# Designing a minibinder for a GRF-like zinc ribbon protein

The target is a GRF-like zinc ribbon domain-containing protein from Pleosporales.

Target sequence: MTETWEVEALGPGHPTYSDVSVSEILLFLTRRPLQPQFPLLRPHCRVCGSATLDRHITRPSNPNGNASRPYYICMLCKSNNEEGWVTWDDERGVCNSNPTCYCGVPSRQDREGIARGRPGLGFWTCATGSCDYYSRWSNGWTIYTPQCVEFDPWLL

Starting binder: NRRLLRRYRRGLRKYRRFKRRLGEAYRIIQRRIRREGATEDNVYTLERWFALNDRVDRQFRRFVRRLAREAQ

In silico complex, binder last:
């Protein structure tokens, strides 16, 4: 029965928002769960919620350490003239000590492309593509403080 | 449209309840920051709070848009 708001049904692997206590919210926000497993079991697009994803593998000749890497593209977003990028489907750049993304799991370290204005510099992003976490800072923070510094990737 | 209005009102009630609980969690996090300072753990928790808050608002807006499409 789909009479409840779909946000509860689409909640990303946690209790429905309407049934959760304040203590459970705080526990969710403070937990650092185990790193995600690959290949991903049920990937979905964080933008539109679709599970209609295509799995591709980059060319063996792809430069910058991205040769022969599996990844997912959201076909619905792509049909709407968007990039549709979801995530890499491997553990490259993922380590238990990485900063956690908004999902509460270790993030992925990756390298900025030439078109981004920060070519070759590191960033952190959601390892499963389930949230829009992004940090350009080595400590993984998204709120700038004097402790925040840019970095060269070390896990690629 | 009466069925759609009932679904909207039920969803709005649930959303408001969660937002109240989210607000209480925010106040608890801020009290920790005042007592302990902006530690790595406290900043992490606060950043995750903002992300969850924003995600919930986006999910509710998506729900409302779906109801509006069904009314057409």
């Amino acid at each position: 029965m789909t009479e409840t708001w779909e946000v509860e049904a689409l909640g990303p692997g946690h209790p429905t928002y309407s049934d959760v206590s304040v203590s459970e919210i705080l526990l969710f926000l403070t937990r650092r769960p185990l790193q995600p497993q690959f290949p991903l079991l049920r990937p979905h697009c964080r933008v539109c919620g679709s599970a209609t994803l295509d799995r591709h593998i980059t060319r063996p000749s792809n430069p910058n350490g991205n040769a022969s890497r599996p990844y997912y593209i959201c076909m619905l977003c792509k049909s709407n003239n968007e990039e549709g990028w979801v995530t890499w489907d491997d553990e490259r750049g993922v380590c238990n000590s990485n900063p956690t993304c908004y999902c509460g799991v270790p993030s992925r370290q990756d390298r900025e492309g030439i078109a981004r204005g920060r070519p070759g510099l590191g960033f952190w992003t959601c390892a499963t593509g389930s949230c829009d976490y992004y940090s350009r800072w080595s400590n993984g923070w998204t709120i700038y403080t004097p402790q925040c510094v840019e970095f060269d990737p070390w896990l690629l | 449209n009466r069925r759609l209005l009932r679904r909207y009102r039920r969803g709005l009630r649930k959303y408001r309840r969660f937002k109240r609980r989210l607000g209480e969690a925010y106040r608890i996090i801020q009290r920790r920051i005042r007592r302990e300072g902006a530690t790595e753990d406290n900043v992490y928790t606060l950043e995750r709070w903002f992300a969850l808050n924003d995600r919930v608002d986006r999910q509710f807006r998506r729900f409302v848009r779906r109801l509006a499409r069904e009314a057409q």

All structures and binding outcomes here are computed predictions, not measurements.

## L52M

The L52M design scores about level with the starting binder, which remains the template for further substitutions. On the binder's second helix, Leu52 rests against the target's Phe28 and Leu29. Methionine keeps those contacts and also reaches the target's Ala9, suggesting that this hydrophobic patch accepts either side chain.

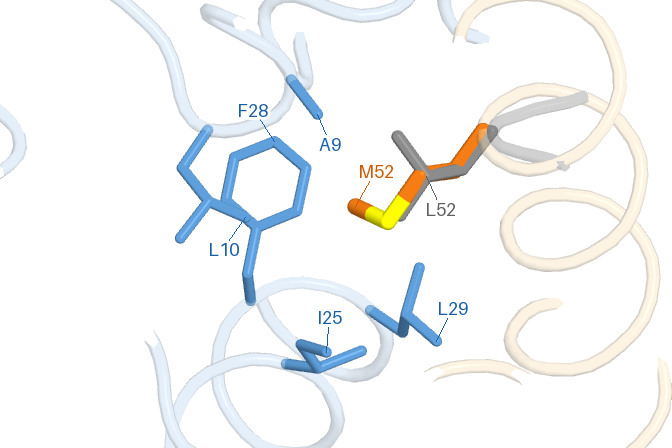
L52M near the target's Ala9, Phe28 and Leu29, with the old side chain gray, the new one orange and target residues blue. Here and below, any dashes link polar atoms that lie close in one sampled model; some don't hold up in repeat predictions, and the text doesn't count them.

## K14I + E47D + F50R + R58Y

With K14I + E47D + F50R + R58Y, the binder is predicted to bind far more tightly, and this design becomes the template. On the first helix, Lys14 met the target's Ser18, while Ile14 adds its aromatic Trp5 and Tyr17.

On the second helix, three largely idle positions join the interface. Asp47 hydrogen-bonds to the target's Thr100, Arg50 bonds to the target backbone at Thr100 and Gly140 while lying against Trp141, and Tyr58 meets the target's Asp132. This design alone cannot divide the credit among them.

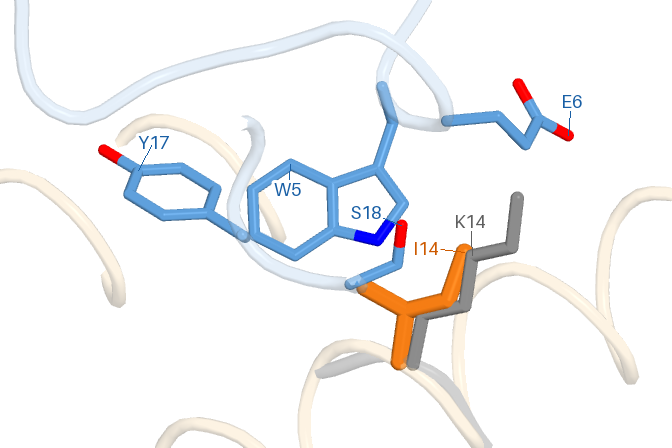
K14I beside the target's Trp5, Glu6, Tyr17 and Ser18.

## R55V

R55V scores below the template and is dropped. Arg55, midway along the binder's second helix, hydrogen-bonded to the target's Tyr17 and Leu10 backbone and leaned on its Tyr102. Valine keeps only the Tyr102 contact, and may be too short to fill this space.

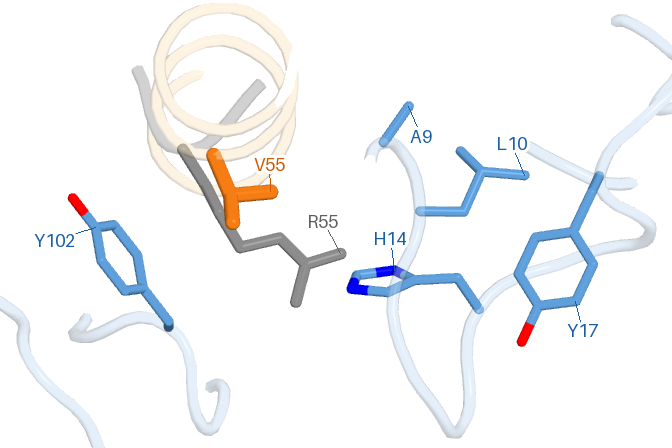
R55V among the target's Leu10, Tyr17 and Tyr102.

## F18G + R21Y + L52W + R66N

The model finds F18G + R21Y + L52W + R66N less likely to bind, so the template stands. Glycine gives up the contacts that the binder's Phe18 made with the target's Leu10, Tyr17, Val20 and Ile25, and it generally destabilizes helices. Tyr21 and Asn66 lose the arginines' hydrogen bonds to the target backbone at Val20 and Glu3, while Trp52 trades the target's Leu10 for Ile25. The missing phenyl ring is a plausible culprit, but its effect is not isolated.

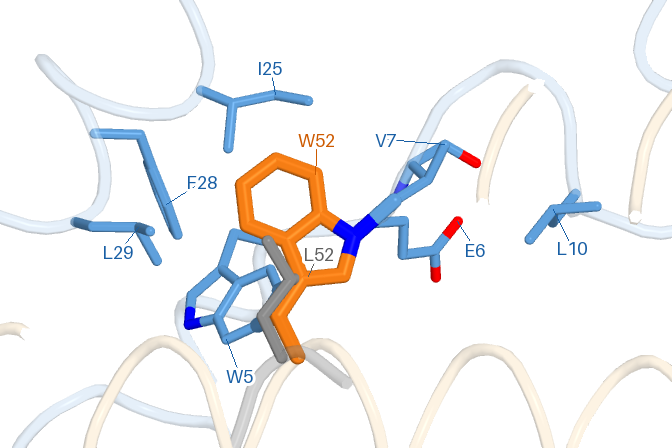
L52W with the target's Leu10, Ile25, Phe28 and Leu29.

## E24I

E24I scores above the template and takes its place. On the binder's first helix, both glutamate and isoleucine touch the target's Val22, and a hydrophobic side chain is probably a better neighbor for valine than a charged one. Elsewhere, the binder's Arg48 gains contact with the target's Pro33.

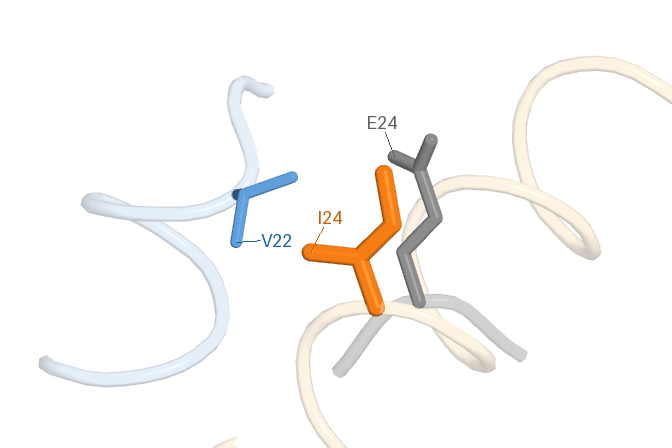
E24I next to the target's Val22.

## R50F

R50F is predicted to bind far more weakly, and arginine stays. The binder's Arg50 donated hydrogen bonds to the target backbone at Thr100 and Gly140. Phenylalanine cannot do this and only grazes the target's Trp141, and the binder's Asp47 also loses its bond to the Thr100 backbone. Because this reverses just one of the four earlier substitutions, it shows that Arg50 matters in its own right.

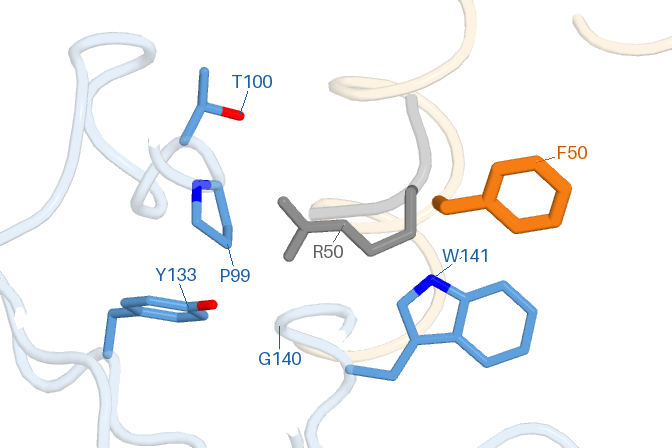
R50F facing the target's Thr100, Gly140 and Trp141.

## R32K + D41R + D54K + Q59N

The R32K + D41R + D54K + Q59N design scores below the template and is set aside. Two charges flip on the binder's second helix: position 41 loses its salt bridge to the target's Arg32, and position 54 swaps hydrogen bonds with the target's Thr142 for contact with Tyr102. Asn59 keeps glutamine's bond to the target's Tyr17 but not to Glu8, while the binder's position 32 hardly participates either way. Any of the lost polar contacts could contribute.

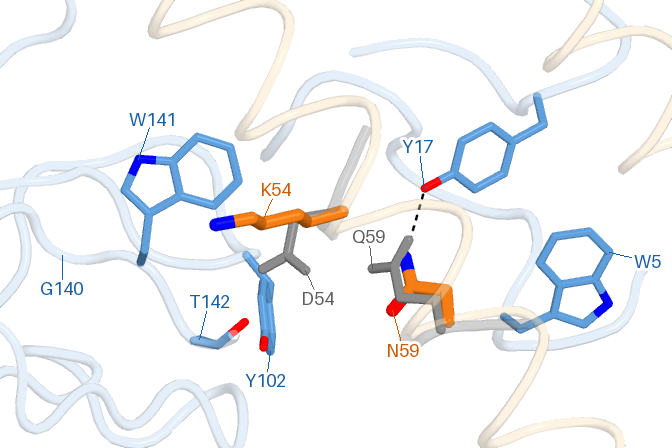
Q59N and D54K near the target's Trp5, Tyr17, Tyr102 and Thr142.

## Y15L + D54W

Y15L + D54W is far less likely to bind, by the model, and is not kept. The binder shifts on the target, with Leu15 meeting the target's Tyr17 where Tyr15 met Trp5. Trp54 loses aspartate's hydrogen bonds to the target's Thr142 and finds no lasting partner. Either substitution could be behind the shift.

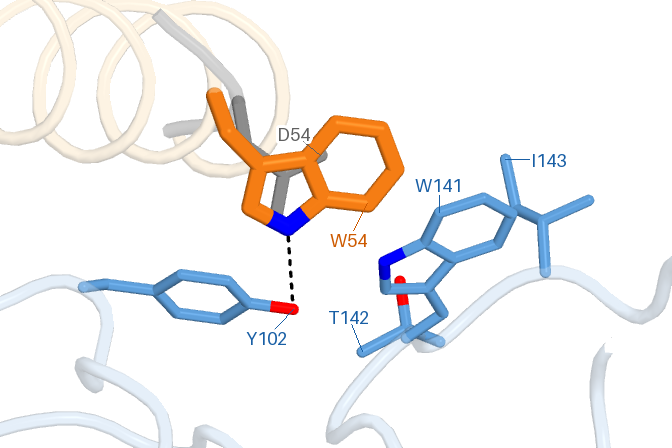
D54W with the target's Tyr102, Trp141, Thr142 and Ile143.

## D54L

On its own, D54L scores far below the template, which keeps Asp54. Leucine is close to aspartate in shape, but its side chain cannot hydrogen-bond to the target's Thr142 and makes no stable contact. The binder's Asp47 and Tyr44 also lose bonds to the target's Thr100 and Gly104, respectively. Position 54 seems to help hold this whole stretch of helix in place.

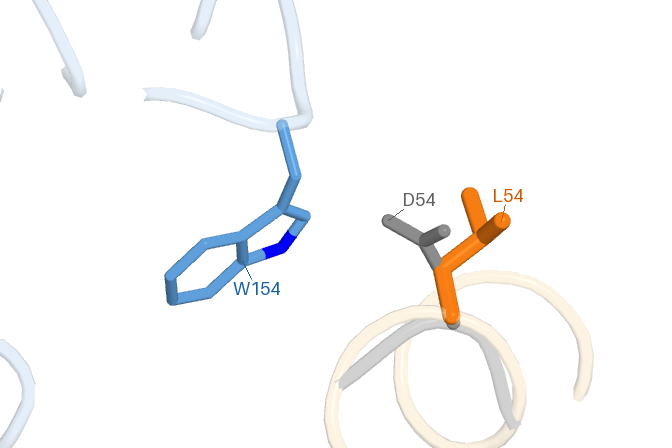
D54L shown with the target's Trp154.

## Y44L

The model predicts weaker binding for Y44L, so the template is unchanged. Early in the binder's second helix, Tyr44 hydrogen-bonded to the target backbone at Arg31 and Gly104 and lay against the target's Arg32. Leucine only brushes this area, and the salt bridge from the binder's Asp41 disappears. A longer side chain with a polar tip may suit the site better.

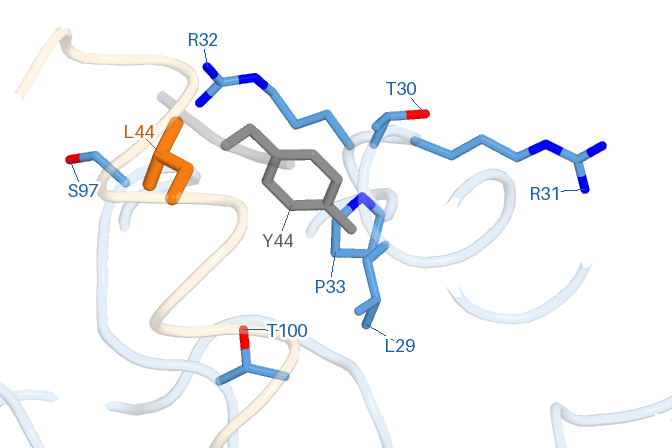
Y44L beside the target's Arg31, Arg32, Pro33 and Ser97.

## R48H + V56I + F60Y + R62E

Together, R48H + V56I + F60Y + R62E score far below the template and are discarded. His48 bonds to the target backbone at Leu29, where arginine reached Phe28 and Arg31, and it no longer touches Pro33 or Gly104. Glu62 gives up a salt bridge with the target's Glu8, while Ile56 and Tyr60 keep their predecessors' partners. The contacts point toward the two lost arginines without separating their effects.

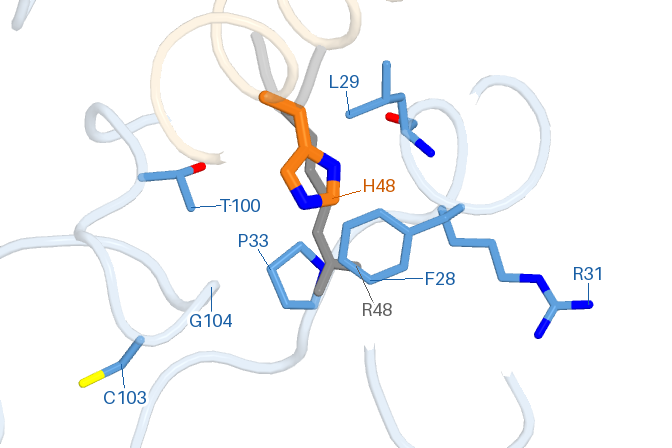
R48H among the target's Phe28, Leu29, Arg31 and Pro33.

## D54S + Q59N

D54S + Q59N is predicted to bind far more weakly, and the template holds. Ser54 only skims the target's Thr142, to which aspartate hydrogen-bonded, and Asn59 again loses the bond to the target's Glu8. Polarity alone may not be enough at position 54, although Q59N could share the blame.

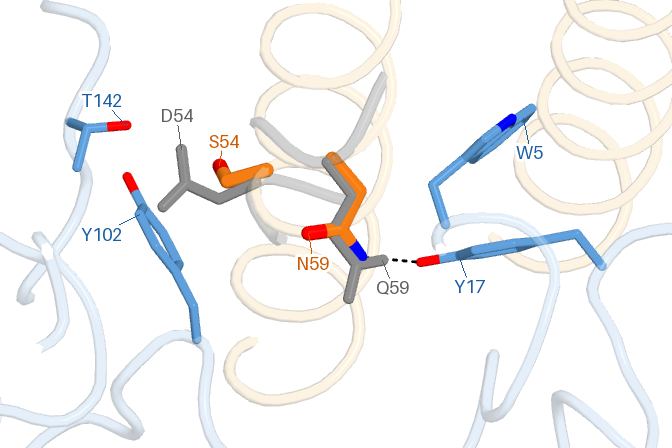
Q59N and D54S with the target's Trp5, Tyr17, Tyr102 and Thr142.

## I14T + L22M + R48F + A51Y

By the model, I14T + L22M + R48F + A51Y is less likely to bind, and it is not carried forward. Two marginal binder positions gain contact: Met22 with the target's Ile25, and Tyr51 with its Phe28, Thr100, Tyr102 and Gly104. However, Thr14 loses the target's Trp5 and Glu6, and Phe48 cannot make arginine's bonds to the target backbone. The added packing apparently does not make up for the losses.

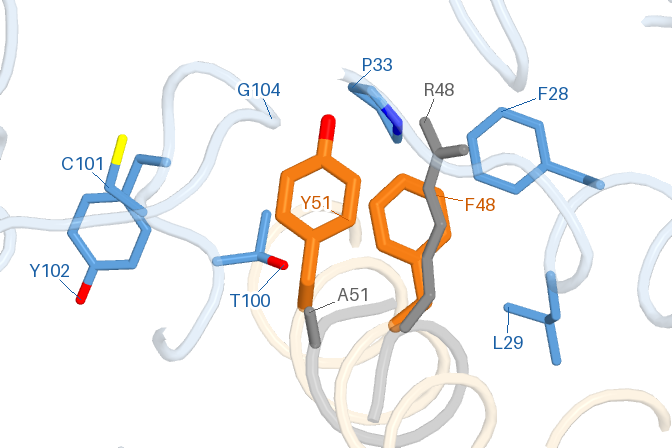
R48F and A51Y against the target's Phe28, Leu29, Thr100 and Tyr102.

## Y44R + D54E

Y44R + D54E is predicted to bind more tightly and becomes the template. Glu54 preserves aspartate's hydrogen bonds to the target's Thr142 and, being one carbon longer, also lies against its Tyr102 and Trp141. Arg44 trades tyrosine's backbone bonds for contact with the target's Pro33, and the binder's Asp41 loses its salt bridge. Glutamate's reach is an appealing explanation, but neither substitution is tested alone.

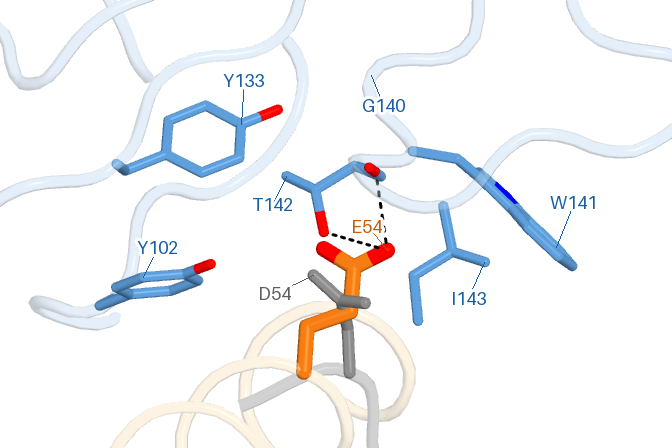
D54E near the target's Tyr102, Trp141 and Thr142.

## R32L + R50K

R32L + R50K scores far below the new template and is dropped. The binder's Arg32 had only a glancing contact with the target's Thr30, which leucine loses. Lys50 keeps the positive charge and still touches the target's Trp141, but arginine's bonds to the Thr100 and Gly140 backbone vanish. This suggests that the site needs arginine's branched array of hydrogen-bond donors, though an effect of R32L cannot be excluded.

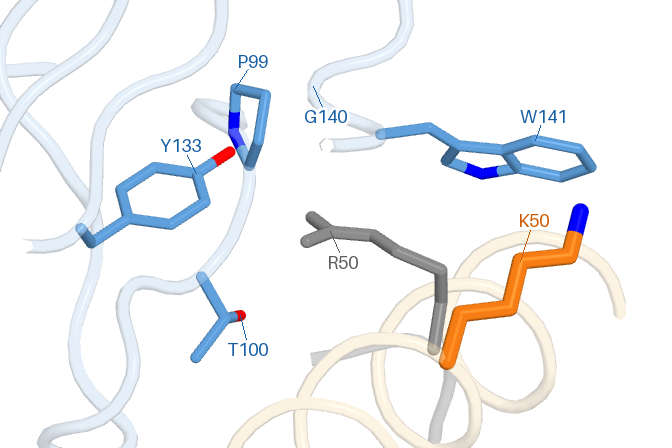
R50K beside the target's Thr100, Gly140 and Trp141.

## R10K + D47E + R50F + Y58R

The model rates R10K + D47E + R50F + Y58R far less likely to bind, leaving the template in place. Lys10 loses arginine's salt bridge to the target's Glu6. The other three substitutions restore starting residues and remove hydrogen bonds to the target's Thr100, Gly140 and Asp132. R50F was already very costly alone, so how much the others add is unclear.

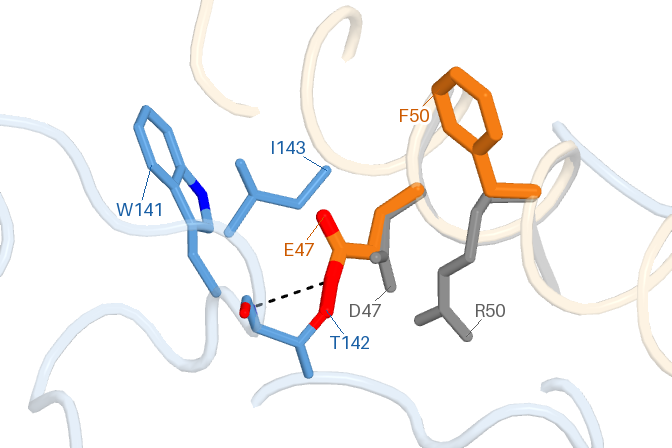
D47E and R50F with the target's Trp141, Thr142 and Ile143.

## R55Y

R55Y scores about the same as the template, which keeps Arg55. Tyrosine stays against the target's Tyr102 but lacks arginine's bonds to the target backbone, here at Ala9 and Tyr102. Since valine fared worse, size may matter more than those bonds, although valine was tried on an earlier template.

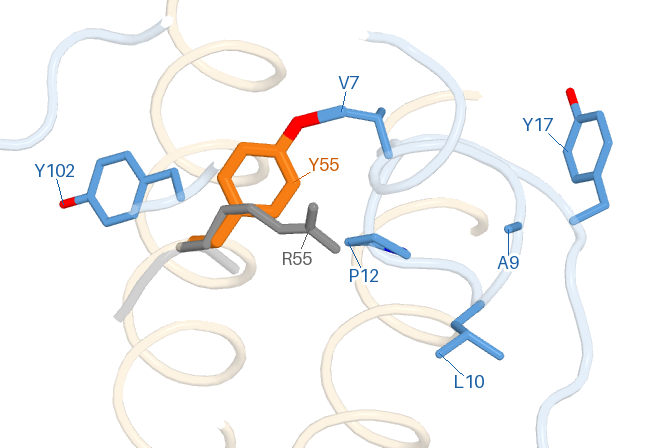
R55Y among the target's Ala9, Tyr17 and Tyr102.

## The resulting binder

The best design overall carries K14I + E24I + Y44R + E47D + F50R + D54E + R58Y. It scores far above the starting binder, and the model is confident in its interface.

Final binder: NRRLLRRYRRGLRIYRRFKRRLGIAYRIIQRRIRREGATEDNVRTLDRWRALNERVDYQFRRFVRRLAREAQ

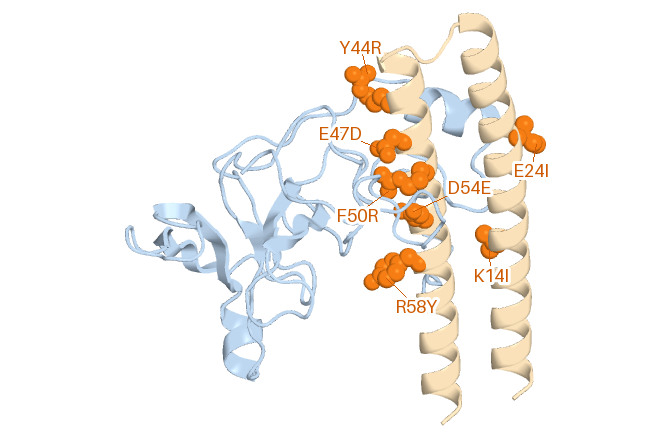
The whole final complex, with the target pale blue, the binder pale orange and side chains that differ from the start as orange spheres.

## What this target wants from a binder

The predictions most clearly favor hydrogen bonds from the binder's second helix to the target's loops around Thr100 and Gly140 to Thr142. That means arginine at binder position 50 and a carboxylate, aspartate or glutamate, at 54. The binder's Asp47, Arg48 and Tyr58 extend this polar network, though none is tested alone. Large side chains with polar tips, arginine or tyrosine, appear to suit positions 44 and 55.

The rest of the modelled interface is largely hydrophobic. The binder's Ile14, Phe18 and Val56 gather around the target's Tyr17, with Ile14 and Val56 also meeting Trp5. Binder positions 24, 25, 28, 29, 45 and 49 cover the target helix at Val22, Leu26 and Leu29. Isoleucine is favored over glutamate at 24, while leucine and methionine do about equally well at 52.

The predictions disfavor phenylalanine at binder position 50, leucine at 44 or 54, and valine at 55. Combinations that remove Phe18 or Arg48, put lysine at 50, or take the acid from 54 also score lower. Above all, they favor keeping the side chains whose length and chemistry let them hydrogen-bond to the target's loop backbone.